# Side-chain recognition of a LuxR-type regulator by an antibody Fv

The target is a LuxR C-terminal-related transcriptional regulator from Bifidobacterium dentium.

Target sequence: SIGLLCITAYSTERYENDVISAGAQGLLAKESLTQQLLPALDQVSQGKPIDNRFLDSVTAHRLLSRESASIPALSNQERDILNQYKRGQTTMGIAEDLGISHNTVFTHVHRILRKLKVNNRNEALTLCDKYDLL

Starting Fv, numbered sequentially along each chain: VH: QVQLQQSRAELARPGASVKMSCKASGYTFTKYLMQWVKQRPGQALEWIGYISPKTGRTKNNQKFKDKATLTADKSSSTAYMQLSSLTSDDSAVYYCARDSNKGSYWGQGTTLTVSS VL: DIVLTQSPAILSVTPGDSVSLSCRASQSIDKMLHWYQQRSHESPRLLITYANELASGIPSRFSGNGSGTDFTLNINSVETEDFGMYFCQQVYDSVPTFGGGTKLEIK

A model of the two together, with the target as the first chain:
Amino acid sequence: SIGLLCITAYSTERYENDVISAGAQGLLAKESLTQQLLPALDQVSQGKPIDNRFLDSVTAHRLLSRESASIPALSNQERDILNQYKRGQTTMGIAEDLGISHNTVFTHVHRILRKLKVNNRNEALTLCDKYDLL
Amino acid sequence: QVQLQQSRAELARPGASVKMSCKASGYTFTKYLMQWVKQRPGQALEWIGYISPKTGRTKNNQKFKDKATLTADKSSSTAYMQLSSLTSDDSAVYYCARDSNKGSYWGQGTTLTVSS
Amino acid sequence: DIVLTQSPAILSVTPGDSVSLSCRASQSIDKMLHWYQQRSHESPRLLITYANELASGIPSRFSGNGSGTDFTLNINSVETEDFGMYFCQQVYDSVPTFGGGTKLEIK
């Protein structure tokens, strides 16, 4: 299978979700290439992600090829938030744990629900359990 | 099984302070916030605030800012609430509750009576 | 301040009836609303989180719906253990507030 490593002249945060959804094993900023390109190429050529934000090439290709159950890959932060809800945390508890505002957690959840095309947290967790996304 | 055991009923005079406890068992005390709620007889519930047992950090309803002080002791898995400068308006049942979206674990309540 | 208005204040029913309890918020709170049951001389019990998510261990005869300002708790075929007080709580604001309650009593 083919490994995919993306490079951007802009902030990596701007493109991270799109790159993950495309099935890439990594994303590097142009200014970091001197130190990071060769190690990243070494990992990606073996089918490995550059870090735990990204999926390995086999898993990424499998998820992309499942058109009838096409579901975007979740970032580590998105998985962390959903796992906290799964174990019974509330928005207030998650906000305290992550050191962020209540409204920021609410915004993340809204984006997760929209990304998964579900209406509530329970549906999101059911979907994630069905497709082993957490 | 999760349990929250609250301290016994208190009788106090106006102007005094009282400290009540909520001992947690059956779960990892530091993993969930502990909330406190007030209920006067025949009235609605009022949210007082929470404490994070992990960090000791608290957040209080502004109404209770100078009234209630929340603390926690990790070693005994016990949360505490101290009420100061008591008045008859402080006469109520006080509940501790683990902050959770899966089930409801509330203590049995501590009744405070302030006799003027 | 976000005010929650519950209606009716008292609802008298016979076991087996299906009922709906209303909670109205003074401003939009999305789906950030919880429902609690409190039987006489007992602690509150969480029934529904985030408007329509059934809490663990709660019978399926309870359900919730609504978004924005208007919310409903439904009890399909009331049982004798269901009599008591029902409170809504908004969790949209950083300071949660409760409604005044609806008393569900036997006719």
């Amino acid at each position: 299978s083919i490994g995919l490593l993306c490079i951007t002249a802009y902030s990596t945060e701007r493109y991270e979700n799109d790159v993950i959804s495309a099935g890439a094993q990594g994303l590097l900023a142009k200014e970091s290439l001197t130190q990071q390109l060769l190690p990243a190429l070494d990992q990606v050529s073996q089918g490995k992600p550059i870090d735990n934000r990204f999926l390995d090439s086999v898993t990424a290709h499998r998820l992309l090829s499942r058109e009838s159950a096409s579901i975007p890959a979740l970032s580590n932060q998105e998985r962390d938030i959903l796992n906290q809800y799964k174990r019974g945390q509330t928005t207030m508890g998650i906000a305290e744990d992550l050191g962020i505002s209540h409204n920021t957690v609410f915004t993340h959840v809204h984006r997760i629900l929209r990304k998964l095309k579900v209406n509530n947290r329970n549906e999101a967790l059911t979907l994630c359990d069905k497709y082993d996304l957490l | 099984q999760v349990q929250l055991q609250q301290s016994r009923a208190e009788l106090a005079r106006p102007g005094a302070s009282v400290k009540m406890s909520c001992k947690a068992s059956g779960y990892t005390f530091t993993k969930y916030l502990m909330q406190w709620v007030k209920q006067r007889p025949g009235q609605a519930l009022e949210w007082i605030g929470y404490i994070s047992p992990k960090t000791g950090r608290t957040k209080n309803n502004q109404k209770f800012k100078d009234k209630a002080t929340l603390t926690a002791d990790k070693s005994s898995s016990t949360a505490y609430m101290q009420l100061s400068s008591l008045t008859s308006d402080d006469s109520a049942v006080y509940y501790c509750a683990r902050d959770s979206n899966k089930g409801s674990y509330w203590g049995q309540g501590t009744t405070l009576t302030v006799s003027s | 301040d976000i005010v929650l208005t519950q209606s009716p204040a008292i609802l008298s029913v016979t076991p087996g009836d299906s009922v709906s309890l209303s909670c109205r918020a003074s401003q939009s709170i999305d789906k950030m609303l919880h429902w609690y049951q409190q039987r006489s001389h007992e602690s509150p019990r969480l029934l529904i989180t985030y408007a329509n998510e059934l809490a663990s261990g709660i019978p399926s005869r309870f359900s919730g719906n609504g978004s924005g300002t208007d919310f409903t708790l439904n009890i399909n075929s009331v049982e004798t253990e269901d009599f008591g007080m029902y409170f809504c709580q908004q969790v949209y604001d950083s300071v949660p507030t409760f409604g005044g309650g609806t008393k569900l009593e036997i006719k």

All structures and binding outcomes here are computed predictions, untested by experiment.

Design 1. Heavy-chain p.Leu33Met/p.Ser52Tyr alters a CDR-H1 leucine lying against target Met92, Gly93 and Glu96, and a CDR-H2 serine touching Glu96. Once these changes are made, the predicted grip is looser than that of the baseline, the starting Fv. Met33 keeps the leucine's partners and Tyr52 hydrogen-bonds to target Asp97, but CDR-H3 loses contacts with target Gly88. The added bulk may unseat that loop.

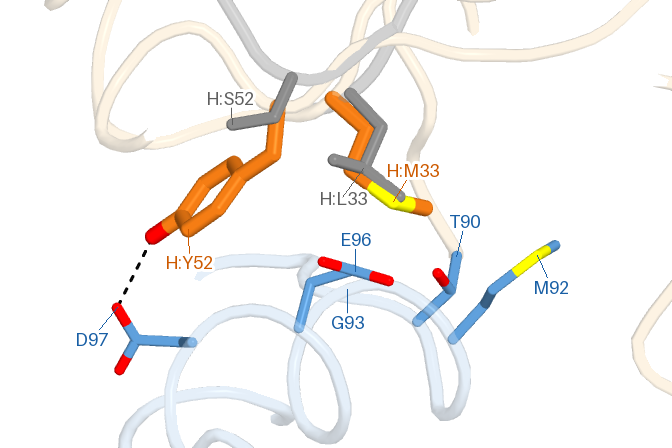
Heavy-chain p.Leu33Met/p.Ser52Tyr near target Met92, Glu96 and Asp97, with old side chains gray, new ones orange and target residues blue. In every panel, a dashed line is a polar contact in that particular model; only those that persist from model to model count as bonds in the text.

Design 2. Heavy-chain p.Asn101Ser/p.Lys102Gln falls in CDR-H3, where Asn101 hydrogen-bonds to the backbone of target Tyr85, Gly88 and Gln89, and Lys102 touches Gly88. This variant is predicted to bind less tightly than the baseline. Gln102 bonds to the target's Lys86 backbone, but Ser101, perhaps too short, misses Tyr85.

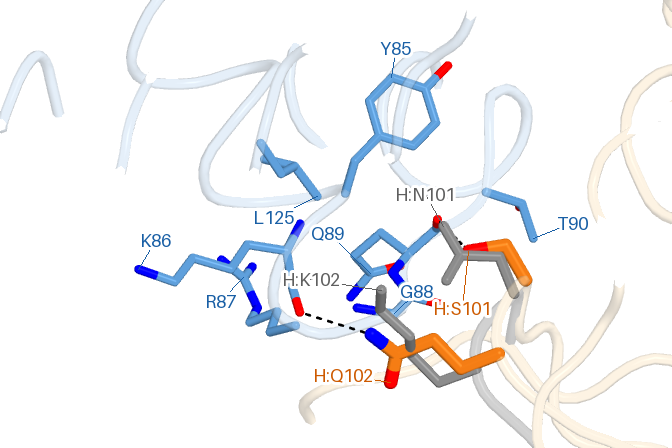
Heavy-chain p.Asn101Ser/p.Lys102Gln beside target Tyr85 through Thr90.

Design 3. Heavy-chain p.Leu33Glu/p.Arg57Asn replaces the leucine over target Met92, Gly93 and Glu96, and the CDR-H2 arginine salt-bridged to Glu96. The computed verdict is far worse. No reliable binding arrangement emerges. Adding an acid near Glu96 while removing its positive partner probably creates repulsion.

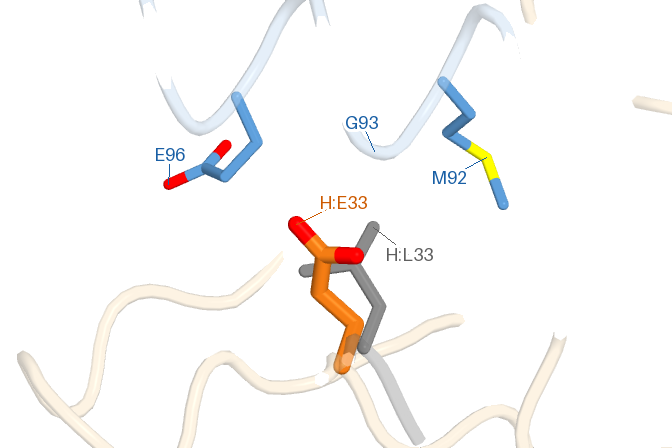
Heavy-chain p.Leu33Glu overlaid on the earlier pose, with target Met92, Gly93 and Glu96.

Design 4. Heavy-chain p.Tyr32Trp/p.Leu33Thr changes the same leucine and its neighbour, which bonds to the target's Arg87 backbone and rests on Gln89. The pair is predicted to reduce affinity. Trp32 contacts target Gly88 and Gln89 without that bond, and Thr33 touches only Glu96. Lost hydrogen bonding and poorer coverage of Met92 may both contribute.

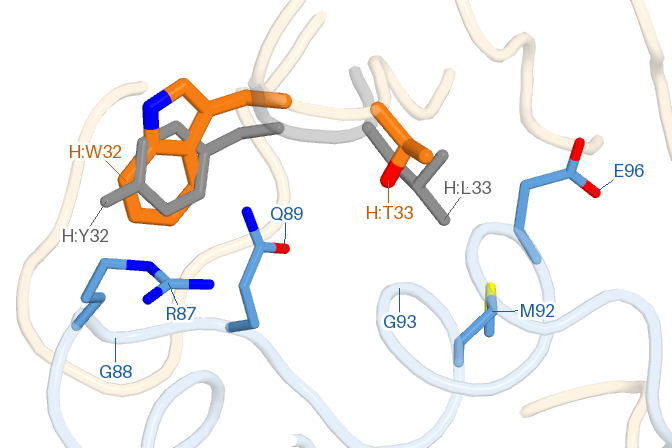
Heavy-chain p.Tyr32Trp/p.Leu33Thr near target Arg87, Gln89, Met92 and Glu96.

Design 5. Heavy-chain p.Tyr32Val with light-chain p.Glu53Pro removes the tyrosine at target Arg87 and Gln89, and a CDR-L2 glutamate against target Asn122. With these installed, the Fv is expected to be an inferior binder. Val32 only grazes Gln89, and Pro53 Asn122, probably for lack of reach. The salt bridge from heavy-chain Lys54 to target Asp97 also disappears.

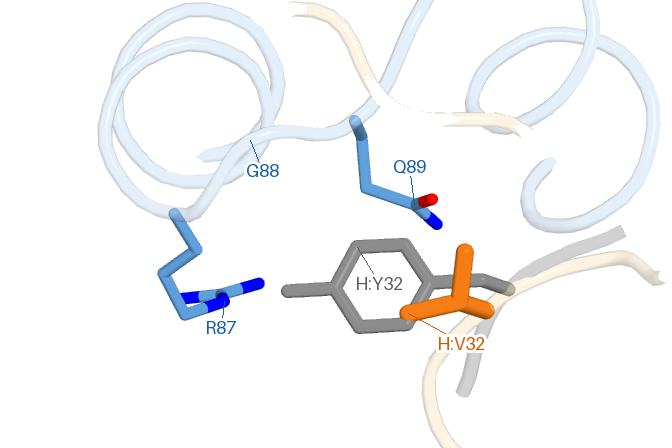
Heavy-chain p.Tyr32Val beside target Arg87, Gly88 and Gln89.

Design 6. Heavy-chain p.Asn101Asp with light-chain p.Met32Val changes the asparagine bonded to the backbone of target Tyr85, Gly88 and Gln89, and a CDR-L1 methionine on target Phe106. The modelled grip tightens, and this design becomes the baseline. The Fv shifts: Asp101 hydrogen-bonds to target Thr91 through both backbone and side chain and salt-bridges to Arg121, while Val32 stays on Phe106. Heavy-chain Lys31 takes over bonding to Arg87 as its neighbour Tyr32 moves to Gly88. The new charge pair is a plausible cause, although neither change is tried alone.

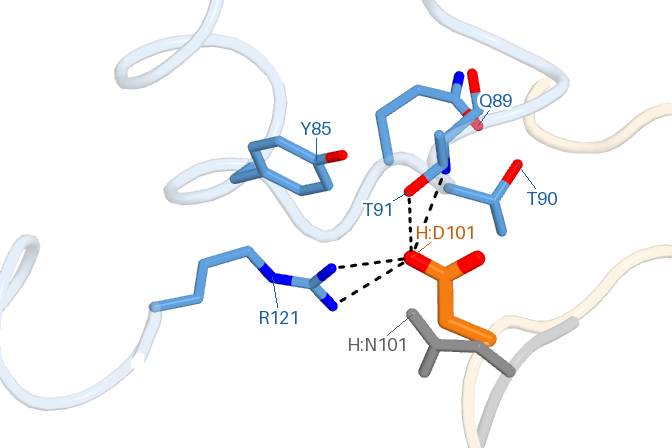
Heavy-chain p.Asn101Asp near target Thr90, Thr91 and Arg121, with the old binder overlaid on the new pose.

Design 7. Light-chain p.Tyr50Ile/p.Tyr92Phe alters a CDR-L2 tyrosine that now hydrogen-bonds to target Thr91 and His102 and lies against Phe106, and a CDR-L3 tyrosine touching Asn103. This variant is predicted to bind far less tightly than the baseline. The Fv moves, leaving Ile50 brushing target Arg121 and Phe92 brushing His102 and Phe106. Isoleucine offers neither ring nor hydroxyl, which likely explains part of the loss.

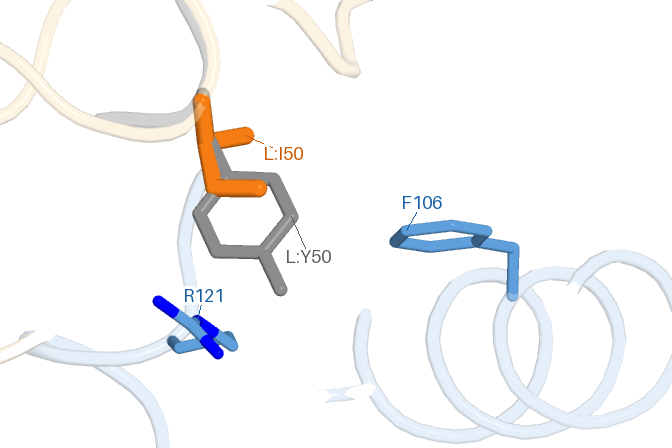
Light-chain p.Tyr50Ile near target Phe106 and Arg121, with the old binder overlaid on the new pose.

Design 8. Heavy-chain p.Asp99Asn with light-chain p.Asp30Leu neutralizes a CDR-H3 aspartate that bonds to target Thr90 and touches Met92, and a CDR-L1 aspartate against Phe106. The prediction is far worse. In a shifted pose, Asn99 only skims target Gly88 and Thr90, and Leu30 finds no lasting partner. The threonine hydroxyl may prefer a charged acceptor.

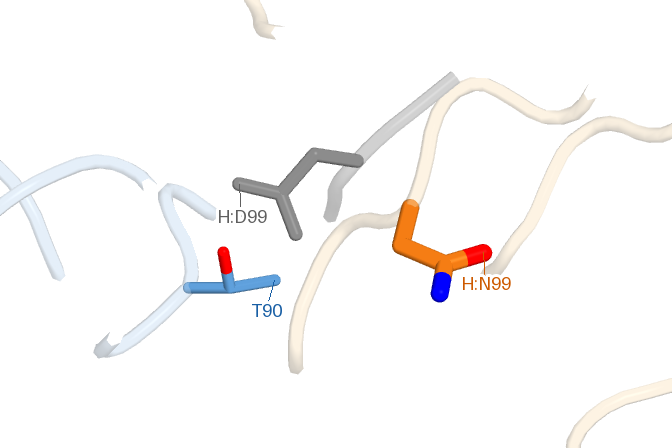
Heavy-chain p.Asp99Asn at target Thr90, with the old binder overlaid on the new pose.

Design 9. Heavy-chain p.Tyr50Asn/p.Thr55Lys changes a CDR-H2 tyrosine spanning target Met92 and Glu96, and a threonine just grazing Glu96. The computed effect is strongly affinity-reducing. The complex has no dependable model, so contacts cannot explain the result, though asparagine is presumably a poor cover for methionine.

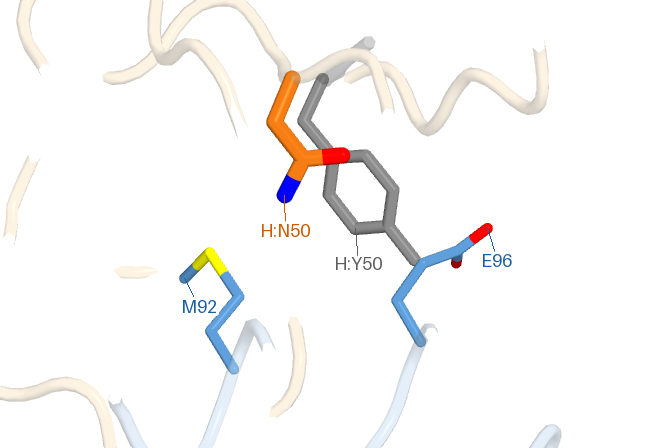
Heavy-chain p.Tyr50Asn beside target Met92 and Glu96.

Design 10. Heavy-chain p.Leu33Thr/p.Tyr50Lys replaces the leucine and tyrosine that together cover target Met92 and Glu96. With these installed, the Fv is expected to be a much inferior binder. Its placement is again uncertain. Lysine could in principle pair with Glu96, but that apparently cannot replace the nonpolar packing.

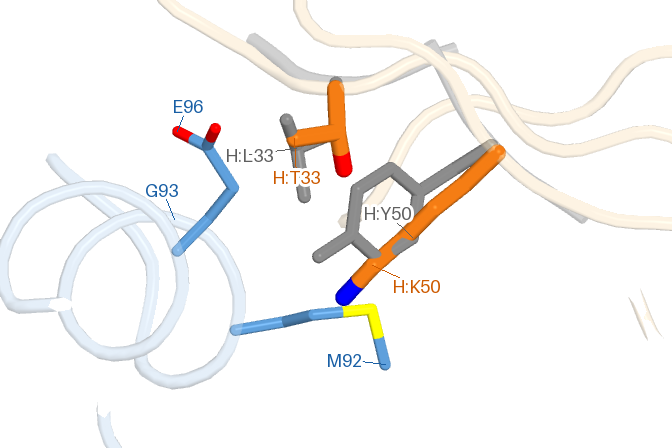
Heavy-chain p.Leu33Thr/p.Tyr50Lys overlaid on the earlier pose, with target Met92, Gly93 and Glu96.

Design 11. Heavy-chain p.Tyr32Ser with light-chain p.Tyr92Lys changes one tyrosine that bonds to the target's Gly88 backbone and touches Thr90, and another resting on Asn103. The predicted grip is looser than the baseline's. Lys92 still meets Asn103, but Ser32 disengages and heavy-chain Lys31 loses target Arg87 through Gln89. Despite gains elsewhere, this suggests that Tyr32 helps seat CDR-H1.

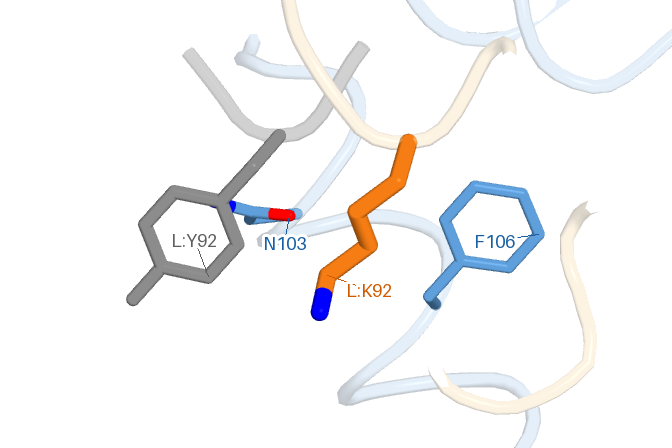
Light-chain p.Tyr92Lys near target Asn103 and Phe106.

Design 12. Heavy-chain p.Tyr32Trp/p.Asp101Pro replaces the tyrosine at target Gly88 and Thr90, and the aspartate linking target Thr91 and Arg121. This variant is predicted to bind far less tightly. No trustworthy pose results. Proline cannot supply the aspartate's polar bonds and may distort CDR-H3, while tryptophan lacks the tyrosine hydroxyl.

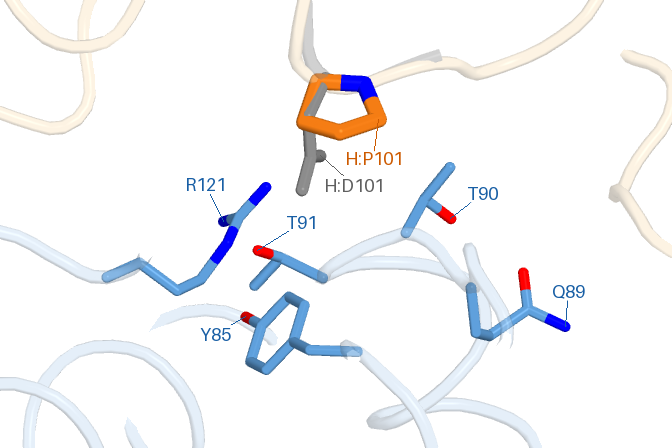
Heavy-chain p.Asp101Pro overlaid on the earlier pose, with target Thr90, Thr91 and Arg121.

Design 13. Heavy-chain p.Asp99Glu with light-chain p.Val32Arg lengthens the acid bonded to target Thr90 and replaces the valine on Phe106. The computed call is far worse. Arg32 keeps Phe106 and bonds to target Asn103, but Glu99 scarcely meets Thr90 and CDR-H1 trades away its Gly88 contacts. The longer side chains may not fit the baseline's spacing.

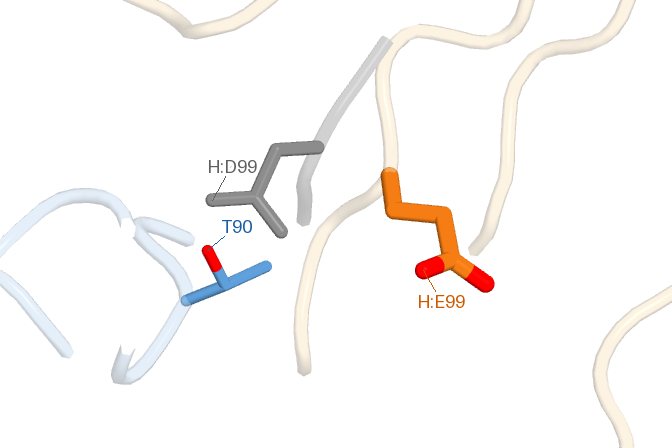
Heavy-chain p.Asp99Glu at target Thr90, with the old binder overlaid on the new pose.

Design 14. Heavy-chain p.Ser52Asn with light-chain p.Asp30Asn changes a serine now only grazing target Glu96, and the aspartate against Phe106. The pair is predicted to enhance affinity and becomes the baseline. Asn52 hydrogen-bonds to Glu96, while Asn30 bonds to target Asn103 and keeps Phe106. Light-chain Val32 and Tyr92 also gain contacts with Asn103. Compact amides seem to add hydrogen bonds without crowding, though their separate contributions are unknown.

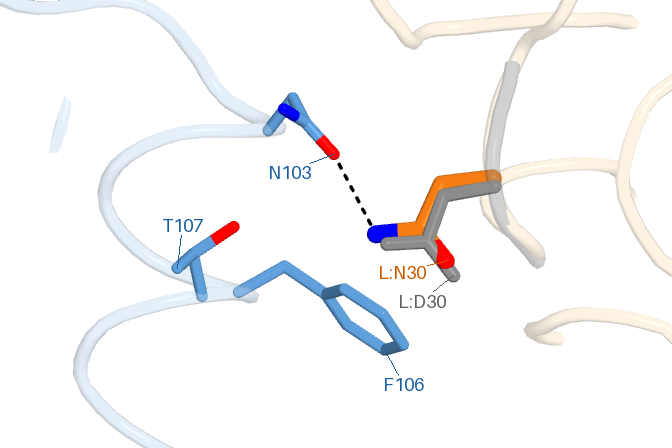
Light-chain p.Asp30Asn near target Asn103, Phe106 and Thr107, with the old binder overlaid on the new pose.

Design 15. Heavy-chain p.Gly26Ala with light-chain p.Ser56Thr alters CDR-H1 and CDR-L2 residues that have no persistent target contact. With these installed, the Fv is expected to be a roughly equivalent binder. Neither replacement engages the target, which probably explains the tolerance. The baseline stands.

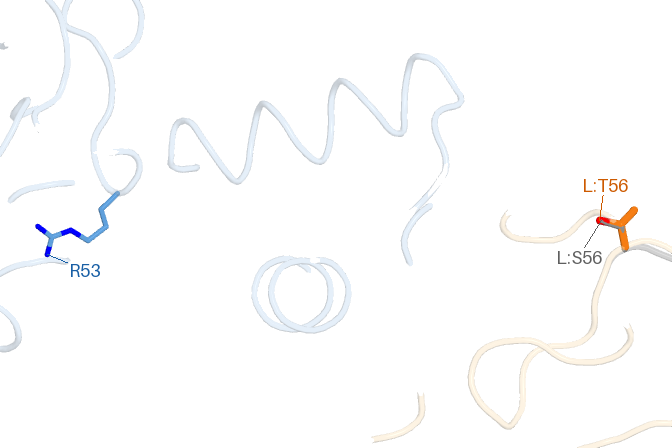
Light-chain p.Ser56Thr with target Arg53.

Design 16. Heavy-chain p.Asp99Glu/p.Lys102Gln changes the aspartate at target Thr90 and Met92, and a lysine that no longer holds the target. The modelled grip is looser than the baseline's. Gln102 stays unengaged, Glu99 keeps Met92 but loses Thr90, and light-chain Tyr92 loses its backbone bond to target Asn103. As in design 13, charge alone appears insufficient at position 99, where length also seems to matter.

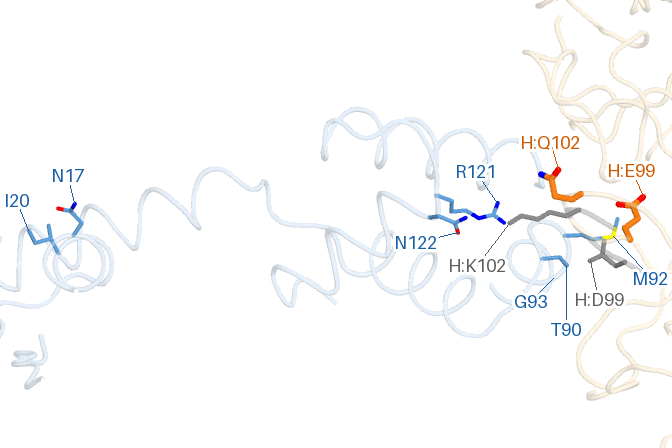
Heavy-chain p.Asp99Glu/p.Lys102Gln near target Thr90, Met92 and Arg121.

Design 17. Heavy-chain p.Ser100Tyr with light-chain p.Val32Pro replaces a CDR-H3 serine skimming target Thr90, and the valine now touching His102, Asn103 and Phe106. This variant is predicted to bind far less tightly. Tyr100 meets target Gly88, Pro32 retains only Phe106, and heavy-chain Asp101 loses its hydrogen bonds to Thr91. The bulky ring may displace the aspartate, or proline may reshape CDR-L1.

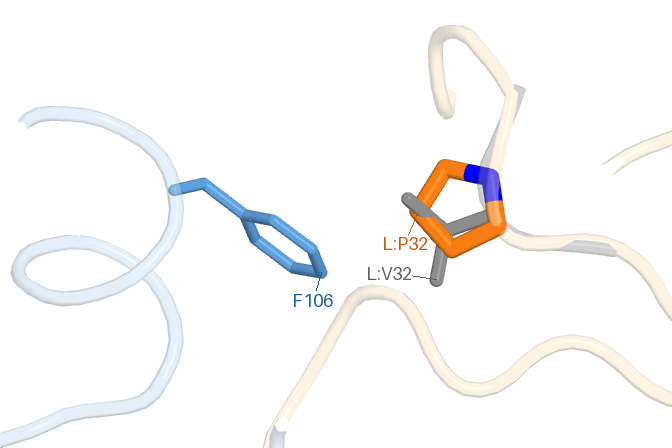
Light-chain p.Val32Pro at target Phe106, with the old binder overlaid on the new pose.

The best overall is design 14, carrying heavy-chain p.Ser52Asn/p.Asn101Asp and light-chain p.Asp30Asn/p.Met32Val. It has a confidently modelled interface and is predicted to bind far better than the starting Fv.

Final sequence: VH: QVQLQQSRAELARPGASVKMSCKASGYTFTKYLMQWVKQRPGQALEWIGYINPKTGRTKNNQKFKDKATLTADKSSSTAYMQLSSLTSDDSAVYYCARDSDKGSYWGQGTTLTVSS VL: DIVLTQSPAILSVTPGDSVSLSCRASQSINKVLHWYQQRSHESPRLLITYANELASGIPSRFSGNGSGTDFTLNINSVETEDFGMYFCQQVYDSVPTFGGGTKLEIK

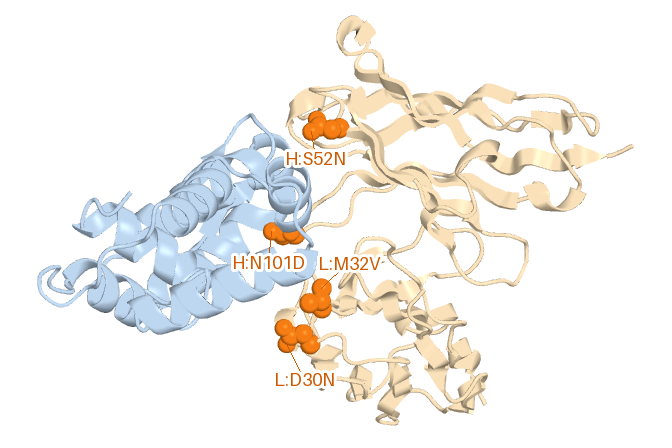
The final complex, with the target pale blue, the binder pale orange and side chains that differ from the start as orange spheres.

Because the changes come in pairs, preferences at single positions remain inferences. The predictions favor short acids at heavy-chain 99, facing target Thr90, and heavy-chain 101, facing Thr91 and Arg121. Target Met92 and Glu96 suit nonpolar cover from heavy-chain Leu33 and Tyr50, with Asn52 and Arg57 satisfying the glutamate's carboxylate. The target's Arg87 to Gln89 backbone takes hydrogen bonds from heavy-chain Lys31 and Tyr32. Around target His102, Asn103 and Phe106, the favored light-chain residues are an amide at 30, a compact valine at 32 and tyrosines at 50 and 92, with Tyr50 also reaching Thr91.

The predictions argue against replacing these tyrosines, lengthening or neutralizing heavy-chain Asp99, and placing an acid near target Glu96. They also disfavor added bulk at heavy-chain 52 or 100 and proline at contact positions. A new contact seldom appears to compensate for disturbing the hydrogen bonds that already seat the loops.